# Substitutions in a minibinder against a stress-response A/B barrel protein

The target was a stress-response A/B barrel domain-containing protein from Aquisalinus, possibly just one domain of it.

Target sequence: MMRFLAILTLIFAAPFTAANAEDEMYSHLVFFELTDKSDDAKQALIDGFETYLAPHDGILVYTASIRDESKQRDVNDLTFDVALTLVFESVAAQDAYQVTDAHKQFIEELSGNWASVRVFDSTIPAGSLTIIGGAETE

Starting binder sequence: DLKERLREFVRENFGDIEDEDIRKFIERFVERFIRRSEEKLLEALLKFLEDIAEKKGKYSPKQLRFLFI

Predicted complex (target, then binder):
Amino acid sequence: MMRFLAILTLIFAAPFTAANAEDEMYSHLVFFELTDKSDDAKQALIDGFETYLAPHDGILVYTASIRDESKQRDVNDLTFDVALTLVFESVAAQDAYQVTDAHKQFIEELSGNWASVRVFDSTIPAGSLTIIGGAETE
Amino acid sequence: DLKERLREFVRENFGDIEDEDIRKFIERFVERFIRRSEEKLLEALLKFLEDIAEKKGKYSPKQLRFLFI
Repeated sequence: MMRFLAILTLIFAAPFTAANAEDEMYSHLVFFELTDKSDDAKQALIDGFETYLAPHDGILVYTASIRDESKQRDVNDLTFDVALTLVFESVAAQDAYQVTDAHKQFIEELSGNWASVRVFDSTIPAGSLTIIGGAETE
Repeated sequence: DLKERLREFVRENFGDIEDEDIRKFIERFVERFIRRSEEKLLEALLKFLEDIAEKKGKYSPKQLRFLFI
């Protein structure tokens, strides 16, 4: 009993370096340009996110959003129609998500309407995720 | 070893893809998993690749790319 406690303490103190980067939370941002840009097509894609993607293990944050066409500053990217935001609890959780049957089914059923897709993958350093004002759920 | 099995599977089943960019993309995708992932995840990756290879002729080149992004 006490040996396990001492081992855990030593292990916890030792691995502070690059291994922590691979265990960090992970940001997976995906921007879809649609061929058919109708409201029904945008909603079908969002329904696909909710059916196939949002139920994955290890997701901490899920949002789906539609480009605000009124925002046309020089720095606004205008080349997408729908965005997916996923934050995973770890790099490994995002990797596992990538190879699931549900992820494959999502691609098979929805990708026929995708003109282009851009993916922004990045690690989230410790302390860089903060929920301000409380979580919103329905 | 599972890592070598994965490399060989990619060469044998995806090496004939005409689009060189897609072929190299799949190779890099798999090598990233080999470099970083535990054996359980590599087993899941192998099953994923096996399922895609079985449907090989059913995917458009564009869909094939999307499966690996």

Every structure and binding effect described here was inferred by computation, and none was observed in an experiment.

## 1. F68Y

Let's begin in the binder's fourth helix, where F68 only grazed the target's Q98. Adding a hydroxyl with F68Y was computed to be unfavorable, so the starting sequence remained the working design. The backbone of Y68 gained a hydrogen bond to Q98, but the binder's K55 lost its salt bridge to the target's E108. That trade may have been the cost, though how the hydroxyl would cause it was unclear.

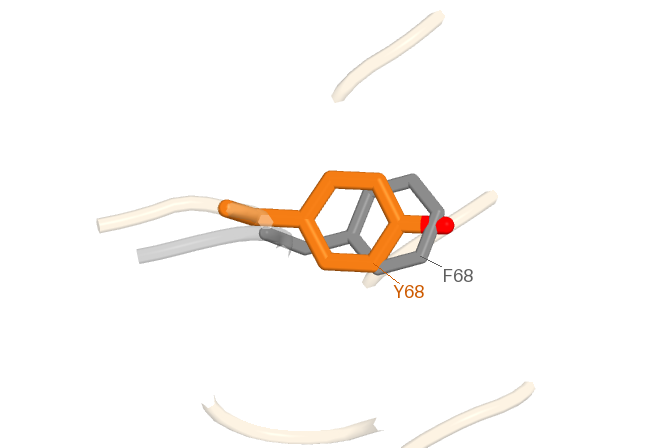
F68Y, with the old side chain gray and the new one orange; target residues, blue in these close-ups, are too distant to be drawn here. The close-ups each come from a single predicted structure, whose polar contacts are dashed; some don't hold up in repeat predictions, and the text doesn't count them.

## 2. I69G

At the binder's tail, I69 rested against the target's V117 and V119, while its backbone hydrogen-bonded to Q98. I69G, which removed the side chain entirely, was computed to be neutral and was set aside. Glycine gave up the valine contacts but kept the backbone bond, suggesting that the isoleucine side chain had contributed little.

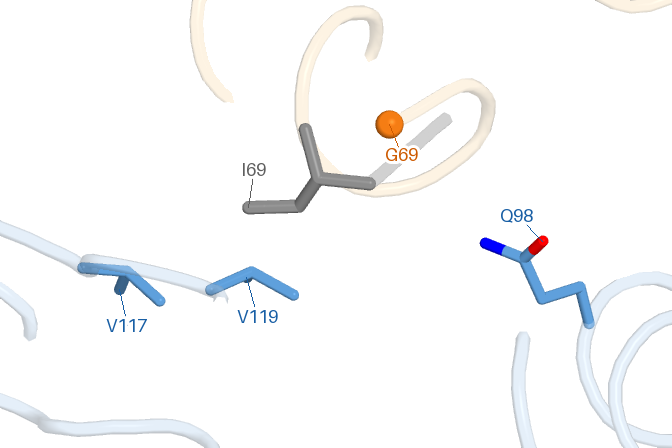
I69G with target residues Q98, V117 and V119.

## 3. S37N

Next came S37, a binder loop residue that brushed the target's D95. The S37N mutant showed no appreciable computed change and was not kept. N37 had no lasting contact with the target. Its neighbor R36 reached the target's V91 and formed a salt bridge with D95, but binder E38 approached the like-charged target E22, and binder I69 left V119. These shifts may have canceled out.

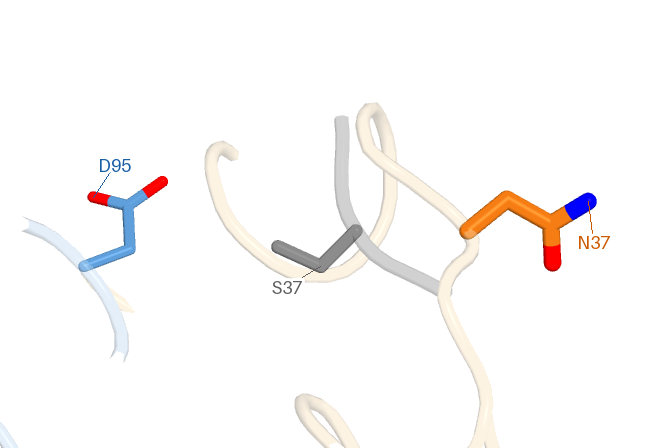
S37N with target residue D95.

## 4. R32K

In the binder's second helix, R32 formed a salt bridge with the target's D95. Swapping one positive side chain for another, R32K, was computed to make little difference, and arginine stayed. Lysine preserved the bridge and added a hydrogen bond to the target's Q98, while binder R36 also paired with D95. Apparently either basic residue could serve this acidic spot.

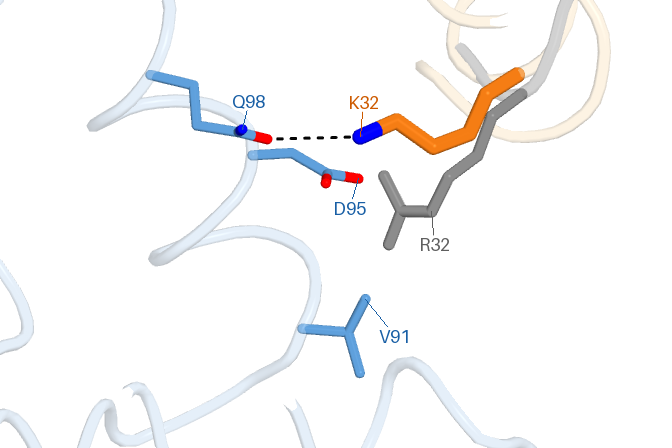
R32K with target residues V91, D95 and Q98.

## 5. D51E

Now consider D51, in the binder's third helix, which sat near another negative charge, the target's D101. Lengthening it with D51E was computed to be neutral, leaving the working design unchanged. Glutamate lay against the target's K104 and formed a salt bridge with it, yet remained close to D101. The lingering repulsion may have limited any gain.

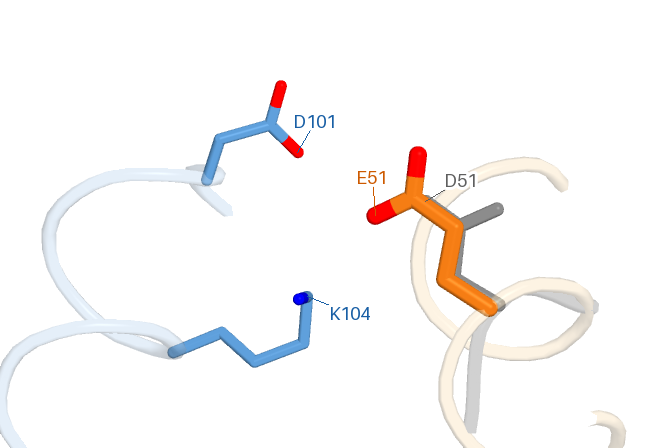
D51E with target residues D101 and K104.

## 6. F66Y

F66, in the binder's fourth helix, nestled among the target's I107, S111, W114 and V117. For F66Y, the computed effect was negligible, and phenylalanine was retained. Tyrosine touched the same residues, so this largely hydrophobic patch seemed to accept either ring. Elsewhere, binder R36 formed a salt bridge with the target's E22, without evident benefit.

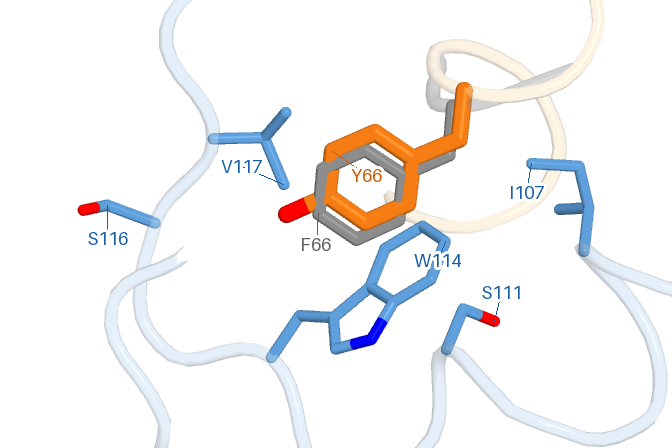
F66Y with target residues I107, S111, W114, S116 and V117.

## 7. L41I

Back in the binder's third helix, L41 leaned on the target's D95 and A96. Its isomer, introduced by L41I, was computed to do about as well and was not adopted. Isoleucine exchanged D95 for A92 and kept A96. Binder residues R36, L45 and D51 also gained contacts with the target's D95, V99 and K104, respectively. The small alanine side chains probably left room for either shape.

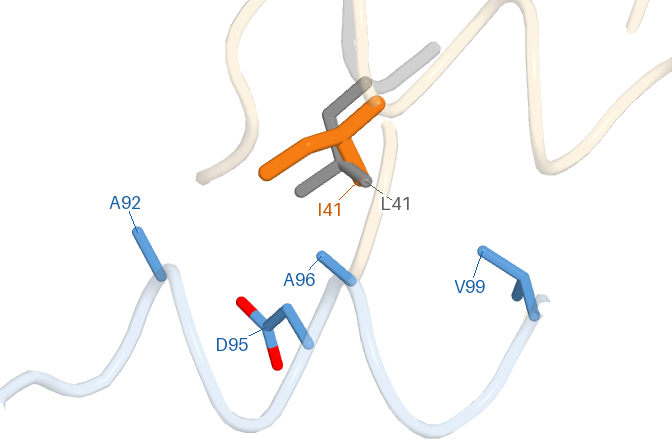
L41I with target residues A92, D95, A96 and V99.

## 8. I69N

We return to the binder's I69, with its side chain on the target's V117 and V119 and its backbone bonded to Q98. The polar substitution I69N was computed to be neither favorable nor unfavorable, so it was dropped. Like glycine, asparagine kept only the backbone bond. Hydrophobic contact at this chain end again looked dispensable.

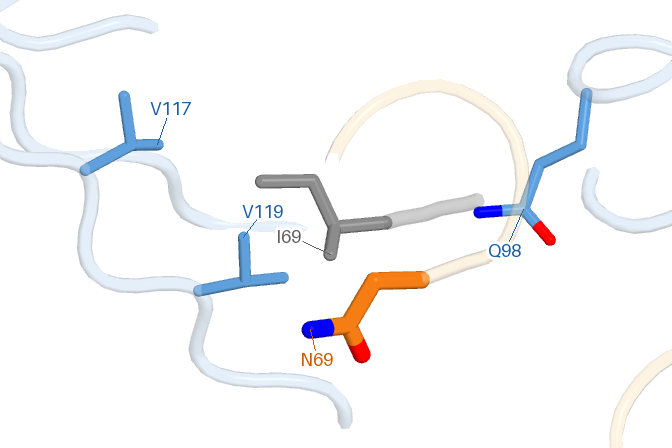
I69N with target residues Q98, V117 and V119.

## 9. K55N

K55, in the binder's third helix, had mixed company: a salt bridge to the target's E108 and a like charge nearby in K104. Removing its charge with K55N made no real computed difference, and lysine stayed. N55 made no persistent target contact, but the binder's K58 took over the bridge to E108. That replacement could explain why the loss was tolerated.

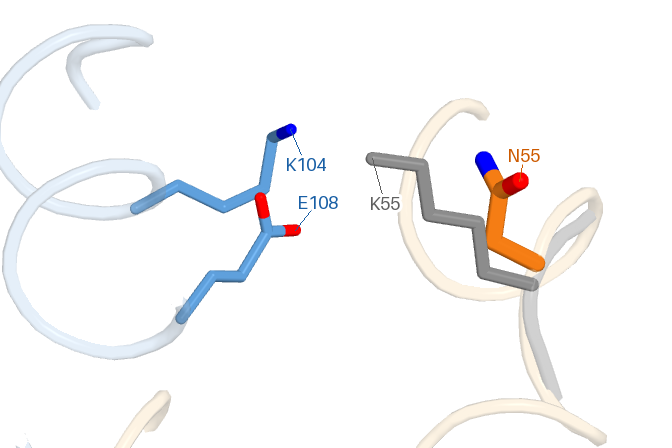
K55N with target residues K104 and E108.

## 10. F33L+L67D

This mutant changed separate parts of the binder. F33, in the second helix, covered the target's D95 and V99, while L67, in the fourth, lay against K104 and I107. F33L+L67D was computed to be strongly unfavorable and was discarded.

L33 no longer reached V99, and D67 only skimmed the target's Q98, H103 and I107. The binder's Y59 also lost hold of the target's E108. A shorter side chain at 33 and a carboxylate beside the nonpolar I107 were both plausible costs, but their effects could not be separated.

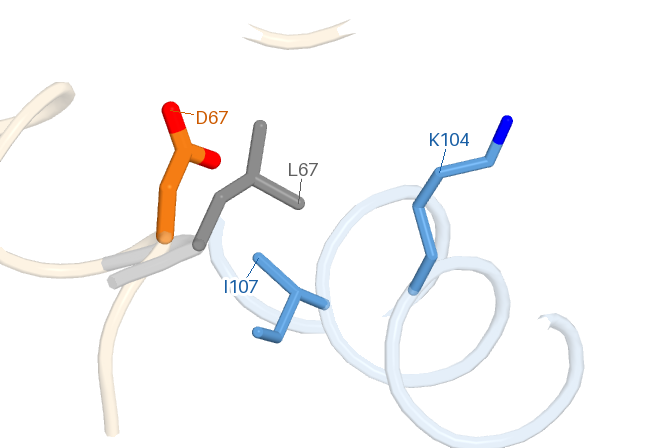
L67D with target residues K104 and I107.

## 11. L45V

L45, in the binder's third helix, made only glancing contact with the target's V99. Shortening it with L45V was computed to be neutral, and the working design stood. Valine actually sat more closely against V99, but binder F29 lost contact with the target's Q98, and binder L41 with D95. The surfaces seemed to have resettled without a net gain.

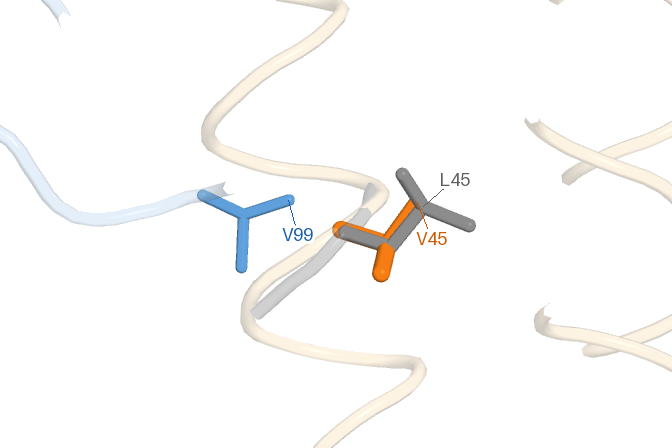
L45V with target residue V99.

## 12. F48Y

A turn farther along that helix, the binder's F48 rested on the target's V99. Here an added hydroxyl, F48Y, was computed to be favorable, and this mutant became the working design.

Y48 kept V99, extended to the target's T100 and K104, and hydrogen-bonded to H103 and the backbone of Q98. Binder D51 also settled against K104. Tyrosine probably suited this spot because its ring could cover nonpolar surface while its hydroxyl reached polar partners just beyond.

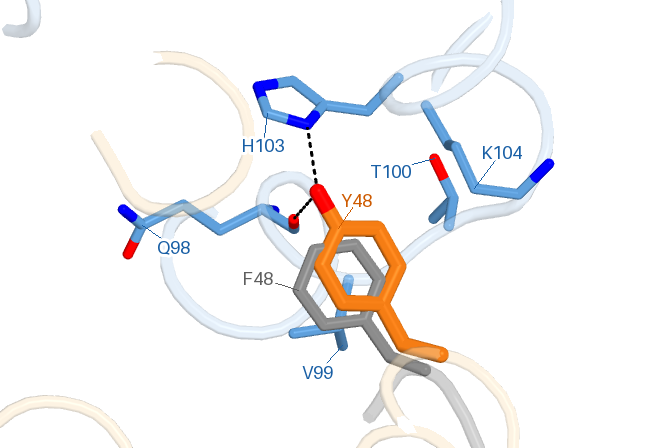
F48Y with target residues Q98, V99, T100, H103 and K104.

## 13. L41I+I69M

With Y48 in place, L41I+I69M revisited the binder's third helix and tail. L41 had touched the target's D95 and A96; I69 had touched V117 and V119 and bonded to Q98 through its backbone. Together the substitutions were computed to be favorable, and both entered the working design.

I41 met A92 and A96, M69 kept V117 and the Q98 bond, and binder L45 closed onto the target's V99. Yet Y48 lost its hydrogen bonds and its contact with T100, so the contacts did not readily explain the gain. L41I had been neutral before Y48 arrived, and I69M was never tested alone, so neither could take the credit.

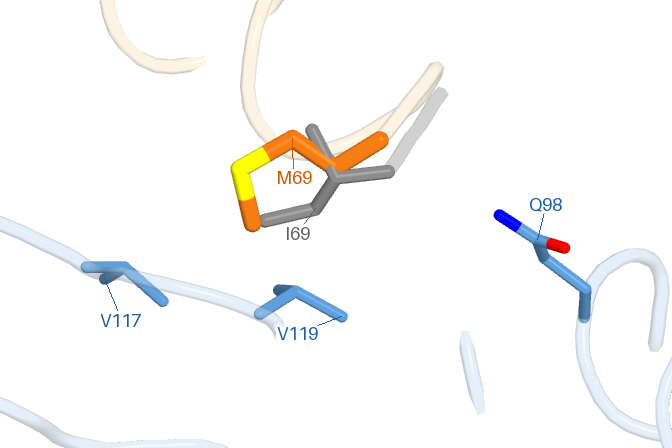
I69M with target residues Q98, V117 and V119.

## 14. F66D+L67E

In the binder's fourth helix, F66 now touched the target's S111, W114 and V117, and L67 touched K104 and I107. Making both acidic, F66D+L67E, was computed to be highly unfavorable, and the mutant was rejected.

Both new side chains made only faint contact. Binder K62 and Q63 lost hydrogen bonds to the target's A115 and S111, and binder F29 left V99. New hydrogen bonds from binder residues 48, 68 and 69 did not compensate. Carboxylates are costly to strip of water, which probably made this pair a poor match for a hydrophobic patch.

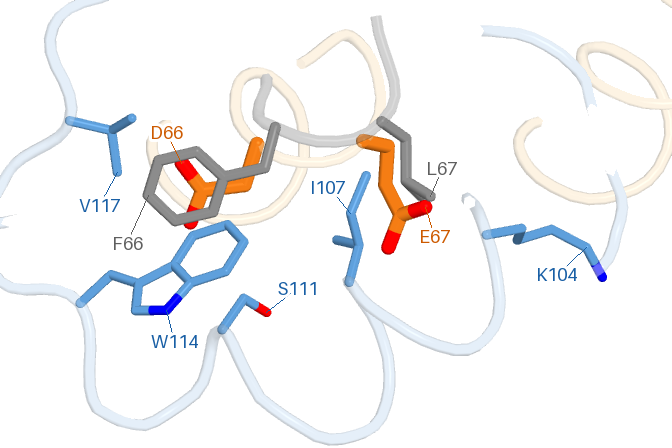
F66D+L67E with target residues K104, I107, S111, W114 and V117.

## 15. F66Y

F66Y then came up again in the updated binder, where F66 lay against the target's S111, W114 and V117. The computed outcome was essentially unchanged, so phenylalanine remained. Y66 held those contacts and added I107, while binder Y48 regained the target's T100 and its bond to the Q98 backbone. As before, the ring seemed to matter more than the hydroxyl.

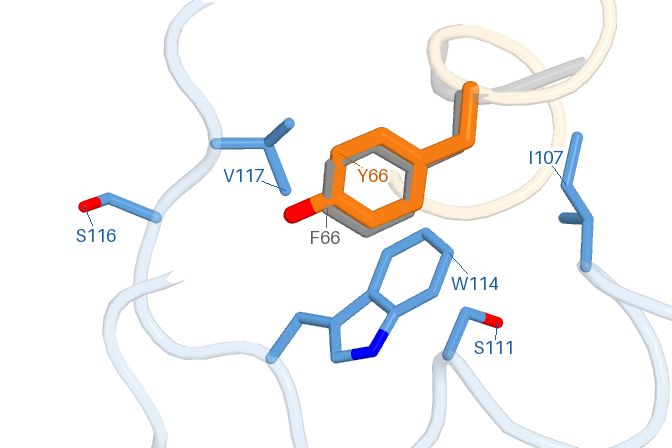
F66Y with target residues I107, S111, W114, S116 and V117.

## 16. F29H+F66I

Here the binder's F29, in the second helix, touched the target's V99, and F66 covered S111, W114 and V117. Replacing both, F29H+F66I, carried a large computed penalty, and neither substitution was kept.

H29 left V99 and merely brushed Q98. I66 touched I107 and W114 but missed S111 and V117, and binder R32 lost a hydrogen bond to the target's Q98. Y48 recovered its hydrogen bonds, to no avail. Reduced hydrophobic coverage was the likely cause, although either substitution could have dominated.

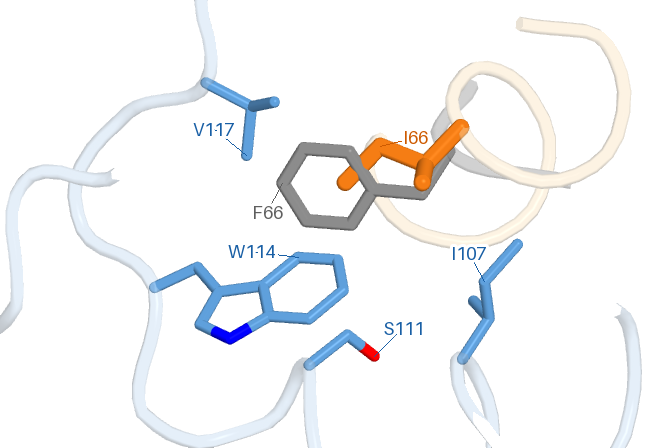
F66I with target residues I107, S111, W114 and V117.

## 17. L67F

Now take the binder's L67 alone, lying against the target's K104 and I107. Enlarging it with L67F was computed to be favorable, and the working design took it on.

F67 kept both contacts and reached E108. Binder I52 joined in against K104, and Y48 regained its bond to the target's H103, although R32 lost its bond to Q98. Lysine and glutamate have nonpolar stems beneath their charged tips, and the broader ring probably covered these, along with I107, better than leucine had.

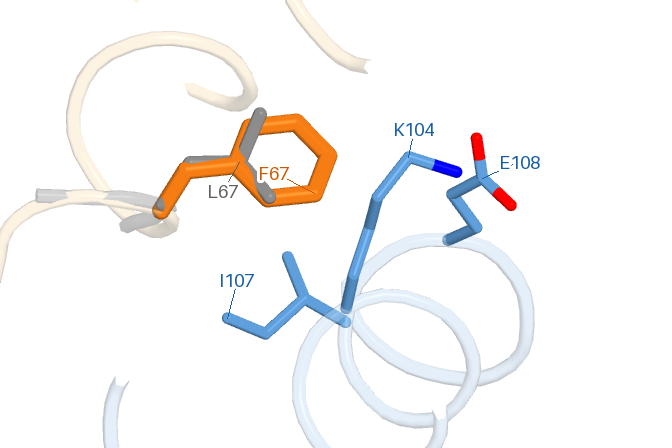
L67F with target residues K104, I107 and E108.

## 18. F33K+Y48M

The binder's F33 touched the target's D95 and V99, while Y48 touched V99 and K104 and hydrogen-bonded to H103. F33K+Y48M, which removed both rings, was computed to be unfavorable and was not carried forward.

K33 formed a salt bridge with D95 and a hydrogen bond to Q98, but gave up V99. M48 retained only V99, and binder Y59 no longer lay against the target's E108. The new polar contacts apparently could not repay these losses, though the blame could not be assigned to either substitution.

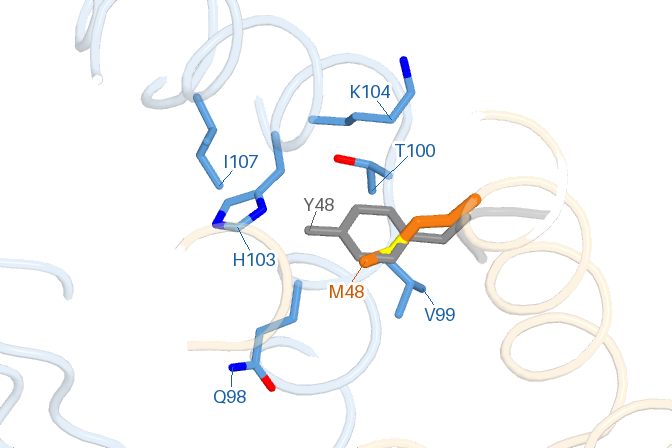
Y48M with target residues Q98, V99, T100, H103, K104 and I107.

## 19. K62R

K62, in the binder's fourth helix, hydrogen-bonded to the target's backbone at W114 and A115 and also rested against A115. The computed effect of K62R was neutral, so lysine stayed. Arginine preserved the hydrogen bonds while losing the close fit to A115. Either long basic side chain seemed able to donate to this stretch of backbone.

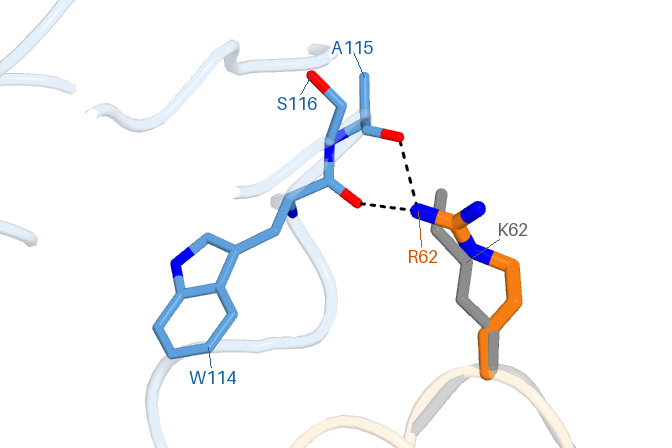
K62R with target residues W114, A115 and S116.

## What the predictions favored

The best design carried L41I+F48Y+L67F+I69M. It was computed to be far more favorable than the start, and its interface was predicted with confidence.

Final binder sequence: DLKERLREFVRENFGDIEDEDIRKFIERFVERFIRRSEEKILEALLKYLEDIAEKKGKYSPKQLRFFFM

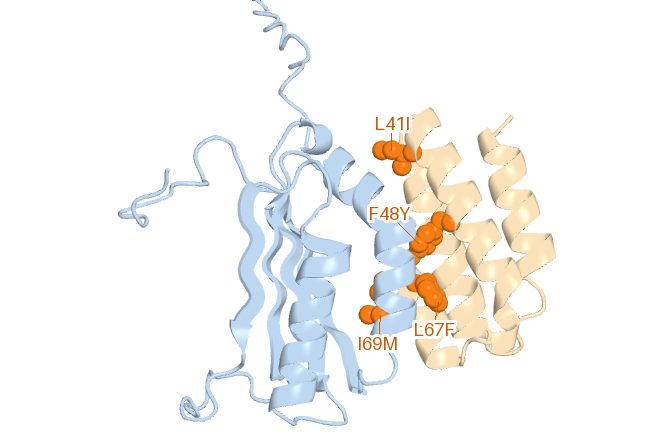
The final complex, with the target pale blue, the binder pale orange and the side chains that differ from the start as orange spheres.

So what did this target want? The predictions favored aromatic coverage of two neighboring regions. Around the target's V99 sat binder F29, F33 and Y48, supported by the aliphatic L45 and I41. Across the target's K104, I107, W114 and V117 lay binder F67 and F66. The clearest individual preferences were tyrosine over phenylalanine at binder position 48 and phenylalanine over leucine at 67, while 66 accepted either phenylalanine or tyrosine.

The predictions allowed more freedom elsewhere. Lysine or arginine served at binder position 32, near the target's D95, and at 62, beside the W114 and A115 backbone. Binder Y59 and Q63 supplied hydrogen bonds to the target's E108 and S111, though neither was varied. Position 69 kept its backbone bond with every side chain tried, and methionine there was favored only as tested, together with I41.

The predictions argued against acidic residues at binder positions 66 and 67, and against exchanging the rings at 29, 33, 48 and 66 for nonaromatic or more polar side chains such as those tried in the double mutants. Because those substitutions came in pairs, their individual costs remained uncertain. Extra salt bridges and hydrogen bonds often brought no computed gain, so the predictions favored preserving hydrophobic coverage first and adding polar contacts where that coverage stayed intact.